# Designing a minibinder against a DUF6884 protein

The target is a DUF6884 domain-containing protein, or possibly one domain of it, from a Heimdallarchaeota archaeon.

Target sequence: MSPPKYLLIISCGKKKSEELKHHALKAEEAYKGPMFQVINKAKRENRWGDNLKLGVVSAKYGFLRESDLITYYDLKMTKPIAKQLHSKVIESIRSWYYAELFSLIYVIMGKDYLASVKGLEDYIKTDVRIENMGGLGLGQRKLLDFLNSIDISGLDS

The site spans a helical stretch from Glu91 to Ala99, nearby Leu101, and a segment from Asp122 to Thr126. A 91-residue minibinder faces it, mainly with helices 3 and 4.

Starting binder: NKDKEELKKQLEEVENAKSKEELLKAADAFVEEIIKNSSKIKKEAAELFKENAIFILKKDEKKKGKKIKFPEIRKIIALDAKYVFLIYLKQ

Predicted starting complex, target first:
Amino acid sequence: MSPPKYLLIISCGKKKSEELKHHALKAEEAYKGPMFQVINKAKRENRWGDNLKLGVVSAKYGFLRESDLITYYDLKMTKPIAKQLHSKVIESIRSWYYAELFSLIYVIMGKDYLASVKGLEDYIKTDVRIENMGGLGLGQRKLLDFLNSIDISGLDS
Amino acid sequence: NKDKEELKKQLEEVENAKSKEELLKAADAFVEEIIKNSSKIKKEAAELFKENAIFILKKDEKKKGKKIKFPEIRKIIALDAKYVFLIYLKQ
């Protein structure tokens, strides 16, 4: 019926909007880090279609859909926290996956976040790709390569 | 209603399955019940659930390295069924 749907999952990063100190924001608007700068530029350049959804892994919230409201927090992700969140994150991703019928899930996150999605690809028939972002510059390049690799021709679907 | 109660029974059968064969039988019944009276999107979610269940059970059978125990596999599939059931209920 519709063009293929894609899920991009990124780590939230540390930098957040100052507006969060005064009111809730959607997750897609709340974070200001380098990966979100790439996403926001793609949106301004009409390289972000309705068939591409954003998920965010957060030390406080676990898994956030792009439209989920968050408030200000100051909690740094660590590998132990990511392990504690693992069940919640996996369950949240699988729930959304059945709701949207994603045909590809691309995960690119910093190393301290990766434990939160360990094994995701082992229990989904759908194409799941999980990458360590490395450094922030390398992570931005990998994200751009992914965005350029997918078929966004279904933007008007 | 009667369809909702049957689906709840089938979810319990998935959760309590004692073998891969029982689990697949319960999953098939659950999918068939959803497909009978569902929109296209609900049918697609149910078929995806069936494809994943088969994939998970087949991968465990042939996986090299550390093997996941049946109760953990059953839990994954049971949660998937619950997600599809919740999608079914939204109409």
């Amino acid at each position: 019926m519709s063009p293929p749907k894609y899920l991009l999952i990124i780590s939230c990063g540390k930098k957040k909007s100052e507006e969060l100190k005064h009111h809730a924001l959607k997750a897609e608007e709340a974070y200001k880090g380098p990966m979100f700068q790439v996403i926001n530029k793609a949106k301004r350049e009409n390289r972000w279609g309705d068939n591409l959804k954003l998920g965010v892994v957060s030390a406080k919230y676990g898994f956030l859909r792009e439209s989920d409201l968050i408030t200000y927090y100051d909690l740094k992700m660590t590998k132990p926290i990511a392990k504690q969140l693992h069940s919640k994150v996996i369950e949240s991703i699988r729930s959304w996956y059945y709701a949207e019928l994603f045909s590809l899930i691309y995960v690119i996150m910093g190393k301290d976040y990766l434990a939160s999605v360990k094994g995701l690809e082992d229990y989904i028939k759908t194409d799941v790709r999980i990458e360590n972002m490395g450094g922030l510059g390398l992570g931005q390049r990998k994200l751009l390569d992914f965005l350029n690799s997918i078929d966004i021709s279904g933007l008007d679907s | 209603n009667k369809d909702k109660e049957e689906l709840k029974k089938q979810l319990e059968e998935v959760e309590n399955a004692k073998s891969k064969e029982e689990l697949l039988k319960a999953a098939d019944a659950f999918v068939e019940e959803i497909i009978k009276n569902s929109s296209k999107i609900k049918k697609e979610a149910a078929e995806l659930f069936k494809e994943n269940a088969i994939f998970i059970l087949k991968k465990d059978e042939k996986k090299k390295g550390k093997k996941i125990k049946f109760p953990e596999i059953r839990k994954i599939i049971a949660l998937d069924a619950k997600y599809v059931f919740l999608i079914y209920l939204k109409q």

All structures and binding outcomes here are computed, with none measured. Each variant makes one change to the parent, the best binder so far. Among the contacts below, residues 41 to 87 are the binder's, and those from 91 upward are the target's.

## Helix 3 and the target's tyrosines

Is the asparagine 52 to glutamate variant predicted to bind more tightly than the parent?

Prediction: No, far less tightly. Asn52 hydrogen-bonds to the target's Tyr97, Tyr98 and Lys125 backbone, whereas the variant has no reliable pose. An amide both donates and accepts hydrogen bonds, so the longer, charged glutamate, which only accepts, probably cannot sustain this network.

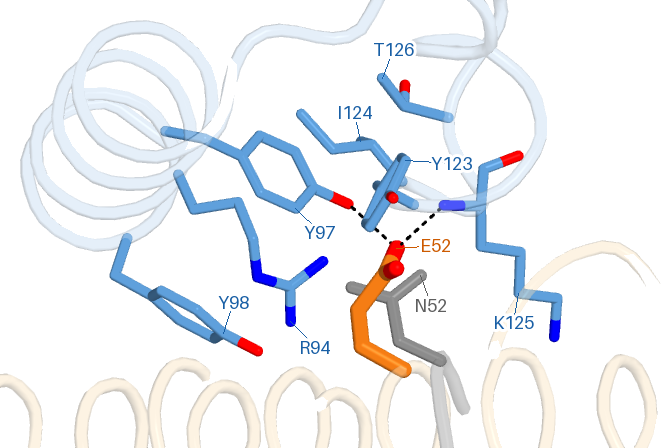
Asparagine 52 to glutamate, with the old side chain gray, the new one orange, and target residues including Tyr97, Tyr98 and Lys125 blue. The close-ups each come from a single predicted structure, whose polar contacts are dashed; a bond that most other predictions lack is treated as absent in the text.

If the parent acquires alanine 45 to valine, which way does modelled binding move?

Prediction: Sharply downward, most likely. Ala45 only grazes the target's Tyr98 and Leu101, and with valine the model cannot place the binder convincingly. Branching next to the backbone may crowd this spot or strain the helix.

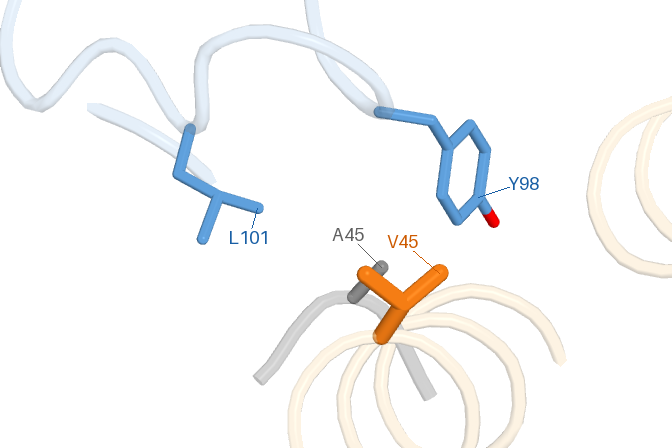
Alanine 45 to valine beside the target's Tyr98 and Leu101.

Is the phenylalanine 49 to valine variant expected to be a poorer binder?

Prediction: Yes, a much poorer one. Phe49 rests against the target's Tyr98, and no trustworthy complex emerges without it. Valine is probably too short to replace the ring's surface.

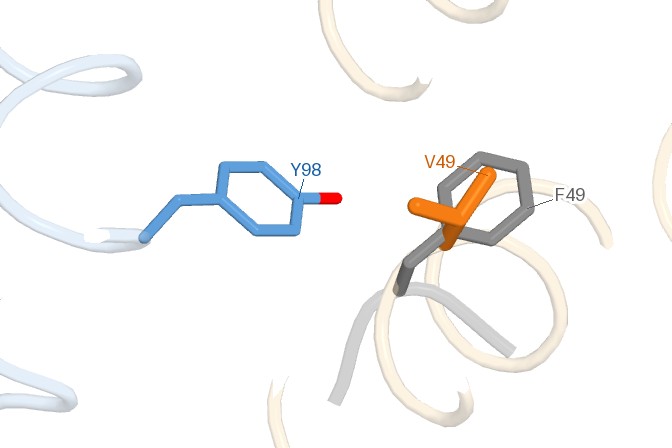
Phenylalanine 49 to valine beside the target's Tyr98.

Does changing isoleucine 56 to phenylalanine weaken or strengthen the predicted association?

Prediction: It weakens it greatly. Ile56 lies against the target's Tyr123, while the variant's placement is uncertain. Both side chains are hydrophobic, so the ring's bulk is a plausible cause.

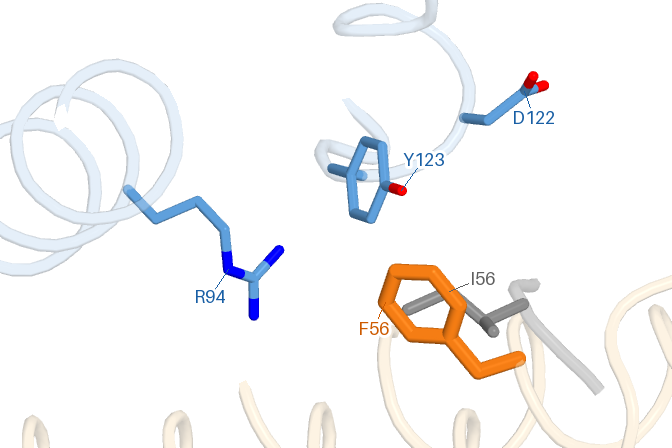
Isoleucine 56 to phenylalanine near the target's Arg94, Asp122 and Tyr123.

## The edge at the target's Leu101

Is the alanine 45 to glutamine variant predicted to bind more tightly?

Prediction: Yes, more tightly, and it becomes the parent. Where alanine hardly reached the target, Gln45 hydrogen-bonds to the backbone of Tyr98 and Ala99 and leans on Leu101. The binder's Ile41 and Leu48 also gain contact with Leu101, although the Lys63–Asp122 salt bridge and Tyr83's hydrogen bond to the Glu91 backbone disappear. Unlike valine, glutamine is slim near its base and polar at its tip, which probably lets it reach the target's backbone.

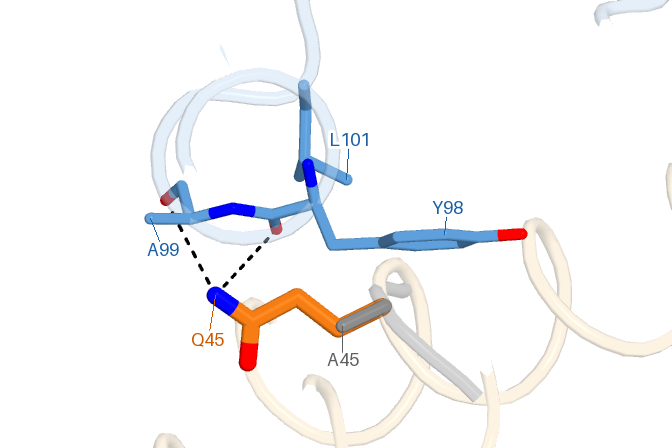
Alanine 45 to glutamine beside the target's Tyr98, Ala99 and Leu101.

If this new parent acquires isoleucine 41 to lysine, where does modelled binding go?

Prediction: Strongly upward, and this change is also carried forward. Ile41 sits against the target's Leu101, whereas Lys41 merely brushes Ala99 and Leu101. The contacts do not explain the gain, though lysine may better suit an exposed helical position.

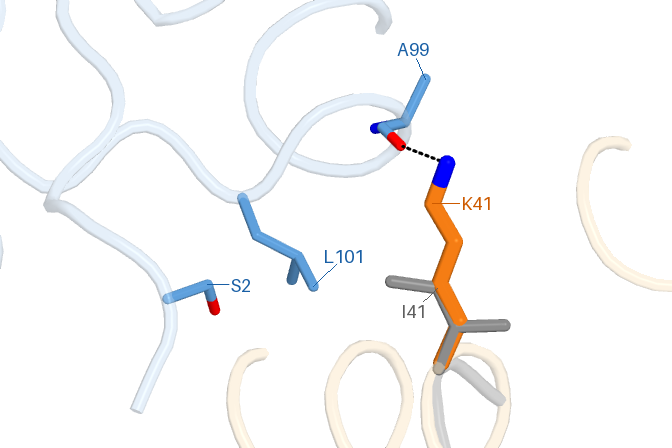
Isoleucine 41 to lysine near the target's Ser2, Ala99 and Leu101.

## The target's Asp122 to Lys125 segment

Is the isoleucine 68 to phenylalanine variant expected to be a poorer binder?

Prediction: Yes, a poorer binder. From a binder loop, Ile68 touches the target's Tyr123, and the ring reaches Asp122 as well. Asn52 gains a hydrogen bond to the Tyr123 backbone and Lys59 a salt bridge to Asp122, but Phe55 shifts from Tyr123 to Asp122. The extra bulk may disturb the packing around Tyr123.

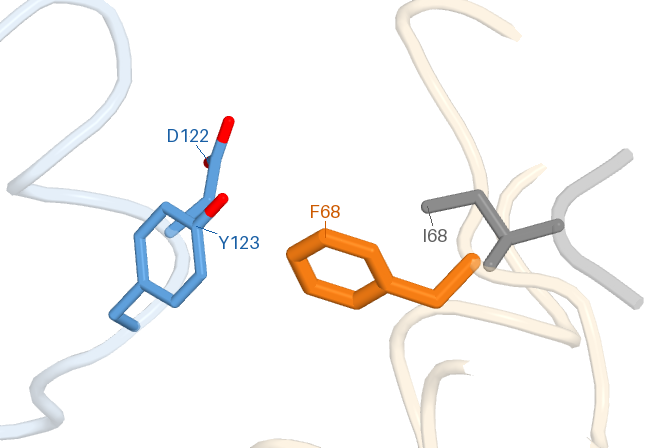
Isoleucine 68 to phenylalanine beside the target's Asp122 and Tyr123.

Does changing lysine 59 to leucine weaken or strengthen the computed association?

Prediction: It weakens it severely. Lys59 lies against the target's Asp122, and leucine leaves the binding pose in doubt. Although this parent shows no salt bridge there, a positive side chain probably suits the acidic neighbor better than a hydrocarbon does.

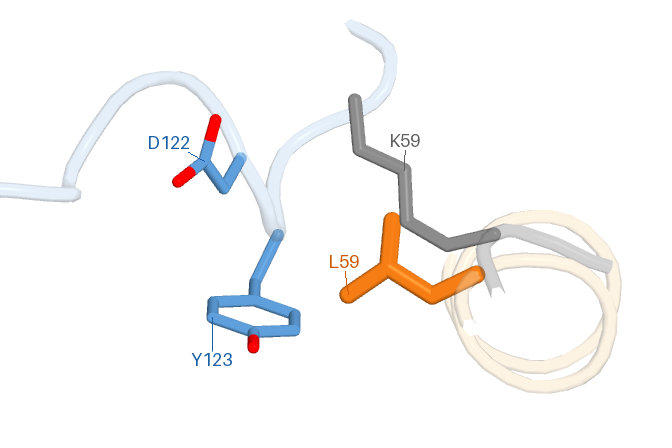
Lysine 59 to leucine, laid onto the parent's pose, near the target's Asp122 and Tyr123.

Is the glutamate 51 to aspartate variant predicted to bind more tightly?

Prediction: No, less tightly. Glu51 forms a salt bridge with the target's Lys125, which Asp51 scarcely reaches. The charge is the same, so the side chain's being one carbon shorter is the likely cause.

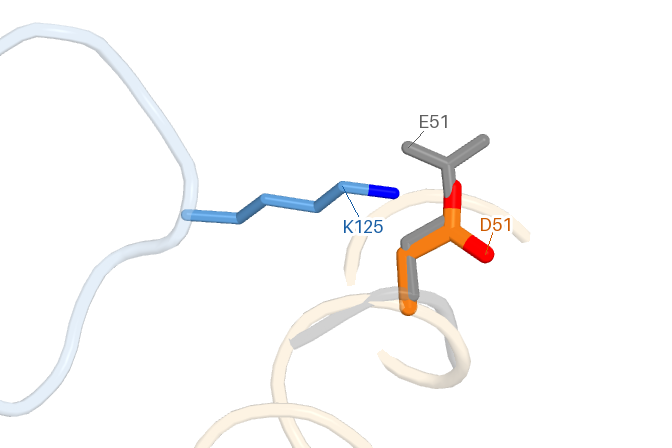
Glutamate 51 to aspartate beside the target's Lys125.

## Around the target's Tyr98 and Leu101

If the parent acquires aspartate 80 to tyrosine, which way does modelled binding move?

Prediction: Far downward, most likely. On helix 4, Asp80 forms a salt bridge with the target's Arg94 and both hydrogen-bonds to and presses against Tyr98. The variant finds no dependable pose, plausibly because tyrosine cannot replace the compact carboxylate.

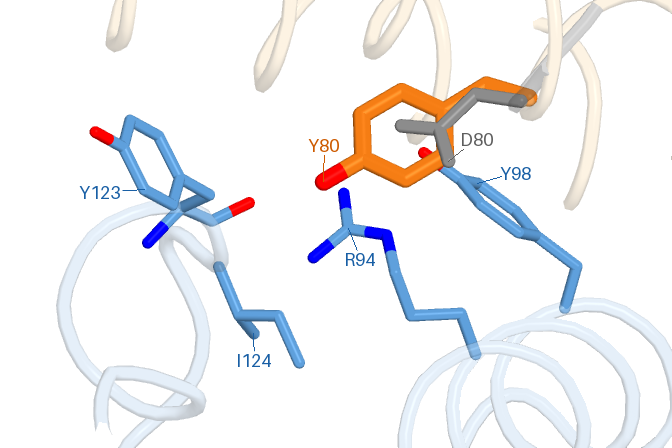
Aspartate 80 to tyrosine, laid onto the parent's pose, near the target's Arg94, Tyr98 and Tyr123.

Is the phenylalanine 49 to isoleucine variant expected to be a poorer binder?

Prediction: Yes, far poorer. Ile49 keeps only a trace of the ring's contact with the target's Tyr98. Gln45 loses its contacts with Ala99 and Leu101, and Asn52 its hydrogen bond to Tyr97. New Lys59–Asp122 and Leu79–Glu91 contacts apparently cannot compensate.

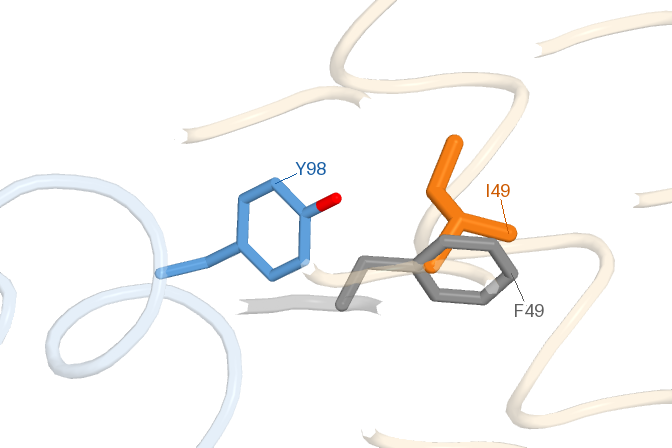
Phenylalanine 49 to isoleucine beside the target's Tyr98.

Does changing glutamate 44 to serine weaken or strengthen the predicted association?

Prediction: It weakens it greatly. Glu44 lies against the target's Leu101, but short Ser44 hardly meets it. The binder's Leu48 also loses Leu101, while Lys59–Asp122 and Leu79–Glu91 contacts appear. Glutamate's carbon stem may help hold this edge together.

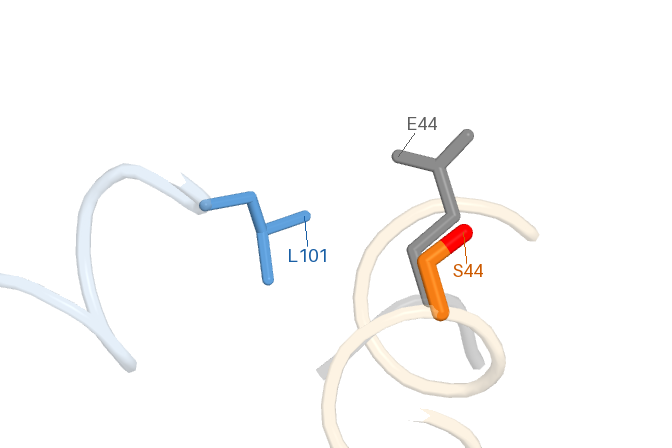
Glutamate 44 to serine beside the target's Leu101.

Is the phenylalanine 49 to leucine variant predicted to bind more tightly?

Prediction: No, far less tightly. Leu49 only skims the target's Tyr98. The Leu48–Leu101, Asn52–Tyr97 and Phe55–Tyr123 contacts vanish, while new ones form at Asp122 and Arg94. Valine, isoleucine and leucine all fall short, suggesting that this position needs the ring's reach and flat face.

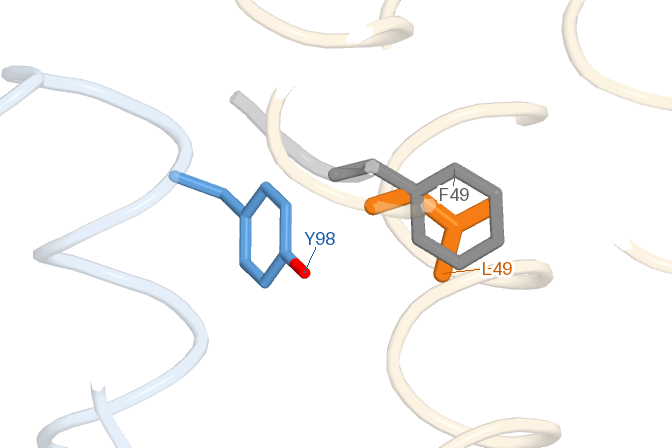
Phenylalanine 49 to leucine beside the target's Tyr98.

If the parent acquires isoleucine 87 to phenylalanine, where does modelled binding go?

Prediction: Probably nowhere, and the parent keeps Ile87. Either side chain covers the target's Tyr98 and Ala99. The binder's Tyr83 trades its packing against Glu91 and Tyr98 for a hydrogen bond to the Glu91 backbone, and Lys59–Asp122 and Leu79–Glu91 contacts appear. These shifts seem to cancel.

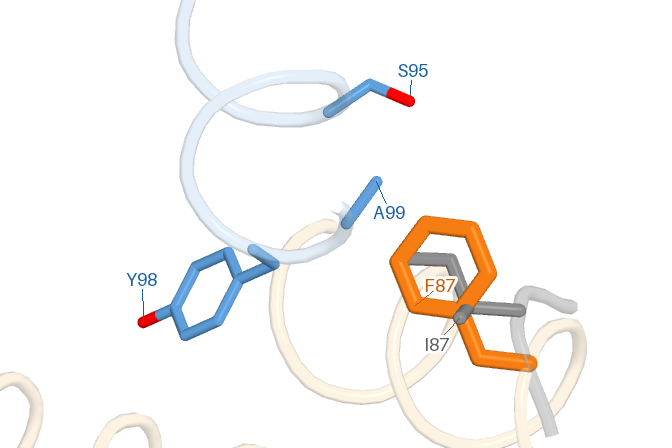
Isoleucine 87 to phenylalanine near the target's Ser95, Tyr98 and Ala99.

Is the glutamate 44 to tyrosine variant expected to be a poorer binder?

Prediction: Yes, much poorer. Tyr44 still rests on the target's Leu101, yet the Leu48–Leu101, Asn52–Tyr97 and Phe55–Tyr123 contacts are lost, with gains at Asp122 and Glu91. Touching Leu101 is apparently not enough. Both serine and tyrosine remove a negative charge and part Leu48 from Leu101, and either effect could matter.

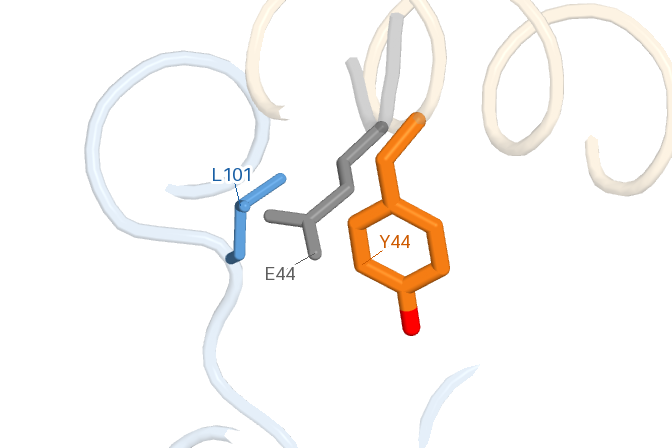
Glutamate 44 to tyrosine beside the target's Leu101.

## Between the target's Tyr98 and Tyr123

Does changing asparagine 52 to tyrosine weaken or strengthen the computed association?

Prediction: It weakens it severely. Asn52 links the target's Tyr97, Tyr98 and Lys125 backbone, and tyrosine gives no credible pose. Like glutamate, it is longer and lacks the amide, which suggests a tight fit for a small polar group.

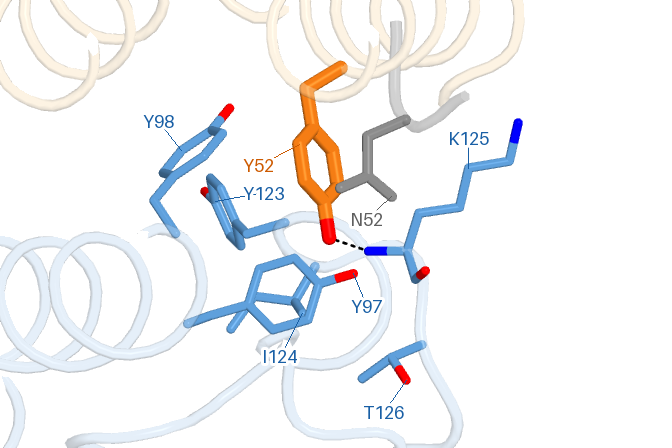
Asparagine 52 to tyrosine among the target's Tyr97, Tyr98 and Lys125.

Is the phenylalanine 55 to methionine variant predicted to bind more tightly?

Prediction: No, about as tightly, so Phe55 stays. Both side chains lie across the target's Tyr123, Ile124 and Lys125. A flexible hydrophobic chain seems to serve here as well as a ring.

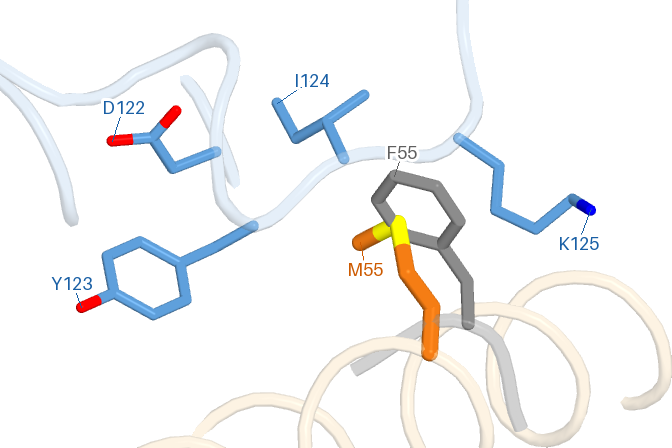
Phenylalanine 55 to methionine beside the target's Tyr123, Ile124 and Lys125.

If the parent acquires aspartate 80 to isoleucine, which way does modelled binding move?

Prediction: Steeply downward, most likely. Isoleucine cannot reproduce Asp80's salt bridge to the target's Arg94 or its hydrogen bond to Tyr98, and the complex has no settled pose. Since the much larger tyrosine fares similarly, the missing carboxylate is the likeliest shared cause.

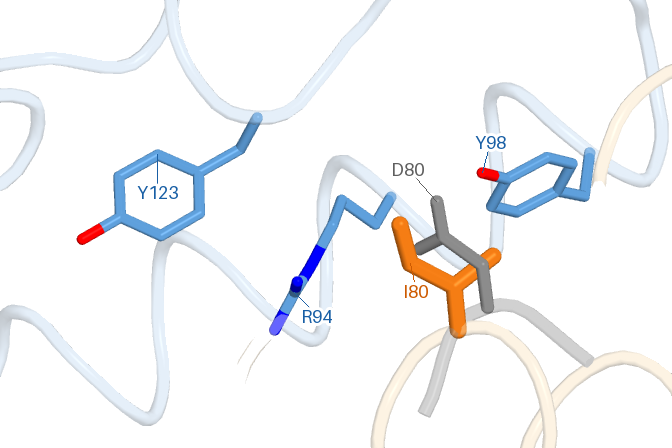
Aspartate 80 to isoleucine near the target's Arg94, Tyr98 and Tyr123.

## The whole interface

The best design carries two changes, alanine 45 to glutamine and isoleucine 41 to lysine. It is predicted to bind far better than the starting binder, and its interface is modelled with confidence.

Final binder: NKDKEELKKQLEEVENAKSKEELLKAADAFVEEIIKNSSKKKKEQAELFKENAIFILKKDEKKKGKKIKFPEIRKIIALDAKYVFLIYLKQ

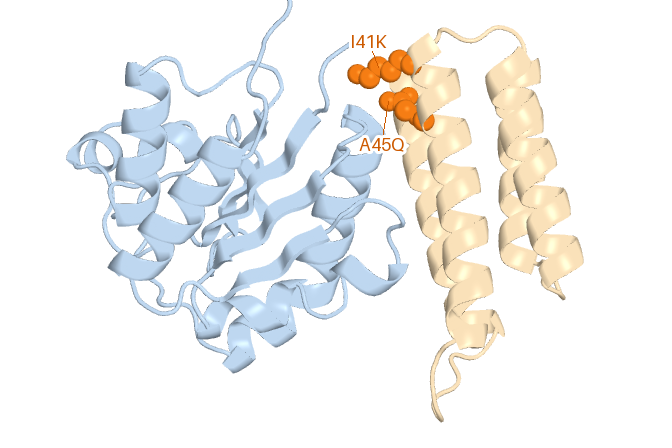
The final complex, with the target pale blue, the binder pale orange and the changed side chains as orange spheres.

The predictions favor a binder that surrounds the target's Tyr98 with an aromatic ring at position 49, a small amide at 52, and an aspartate at 80 that also pairs with Arg94. Leu48, Tyr83 and Val84 add packing there but are untested. At the Leu101 edge, the predictions favor glutamine at 45 to reach the target's backbone, glutamate at 44, and lysine over isoleucine at 41. Across the site, they favor isoleucines at 56 and 68 against Tyr123, lysine at 59 beside Asp122, and a glutamate at 51 long enough to reach Lys125. Position 55 accepts phenylalanine or methionine, and 87 isoleucine or phenylalanine.

The changes to avoid, by these predictions, are valine at 45, aliphatic side chains at 49, longer ones at 52, phenylalanine at 56 or 68, aspartate at 51, and loss of the charged residues at 44, 59 and 80.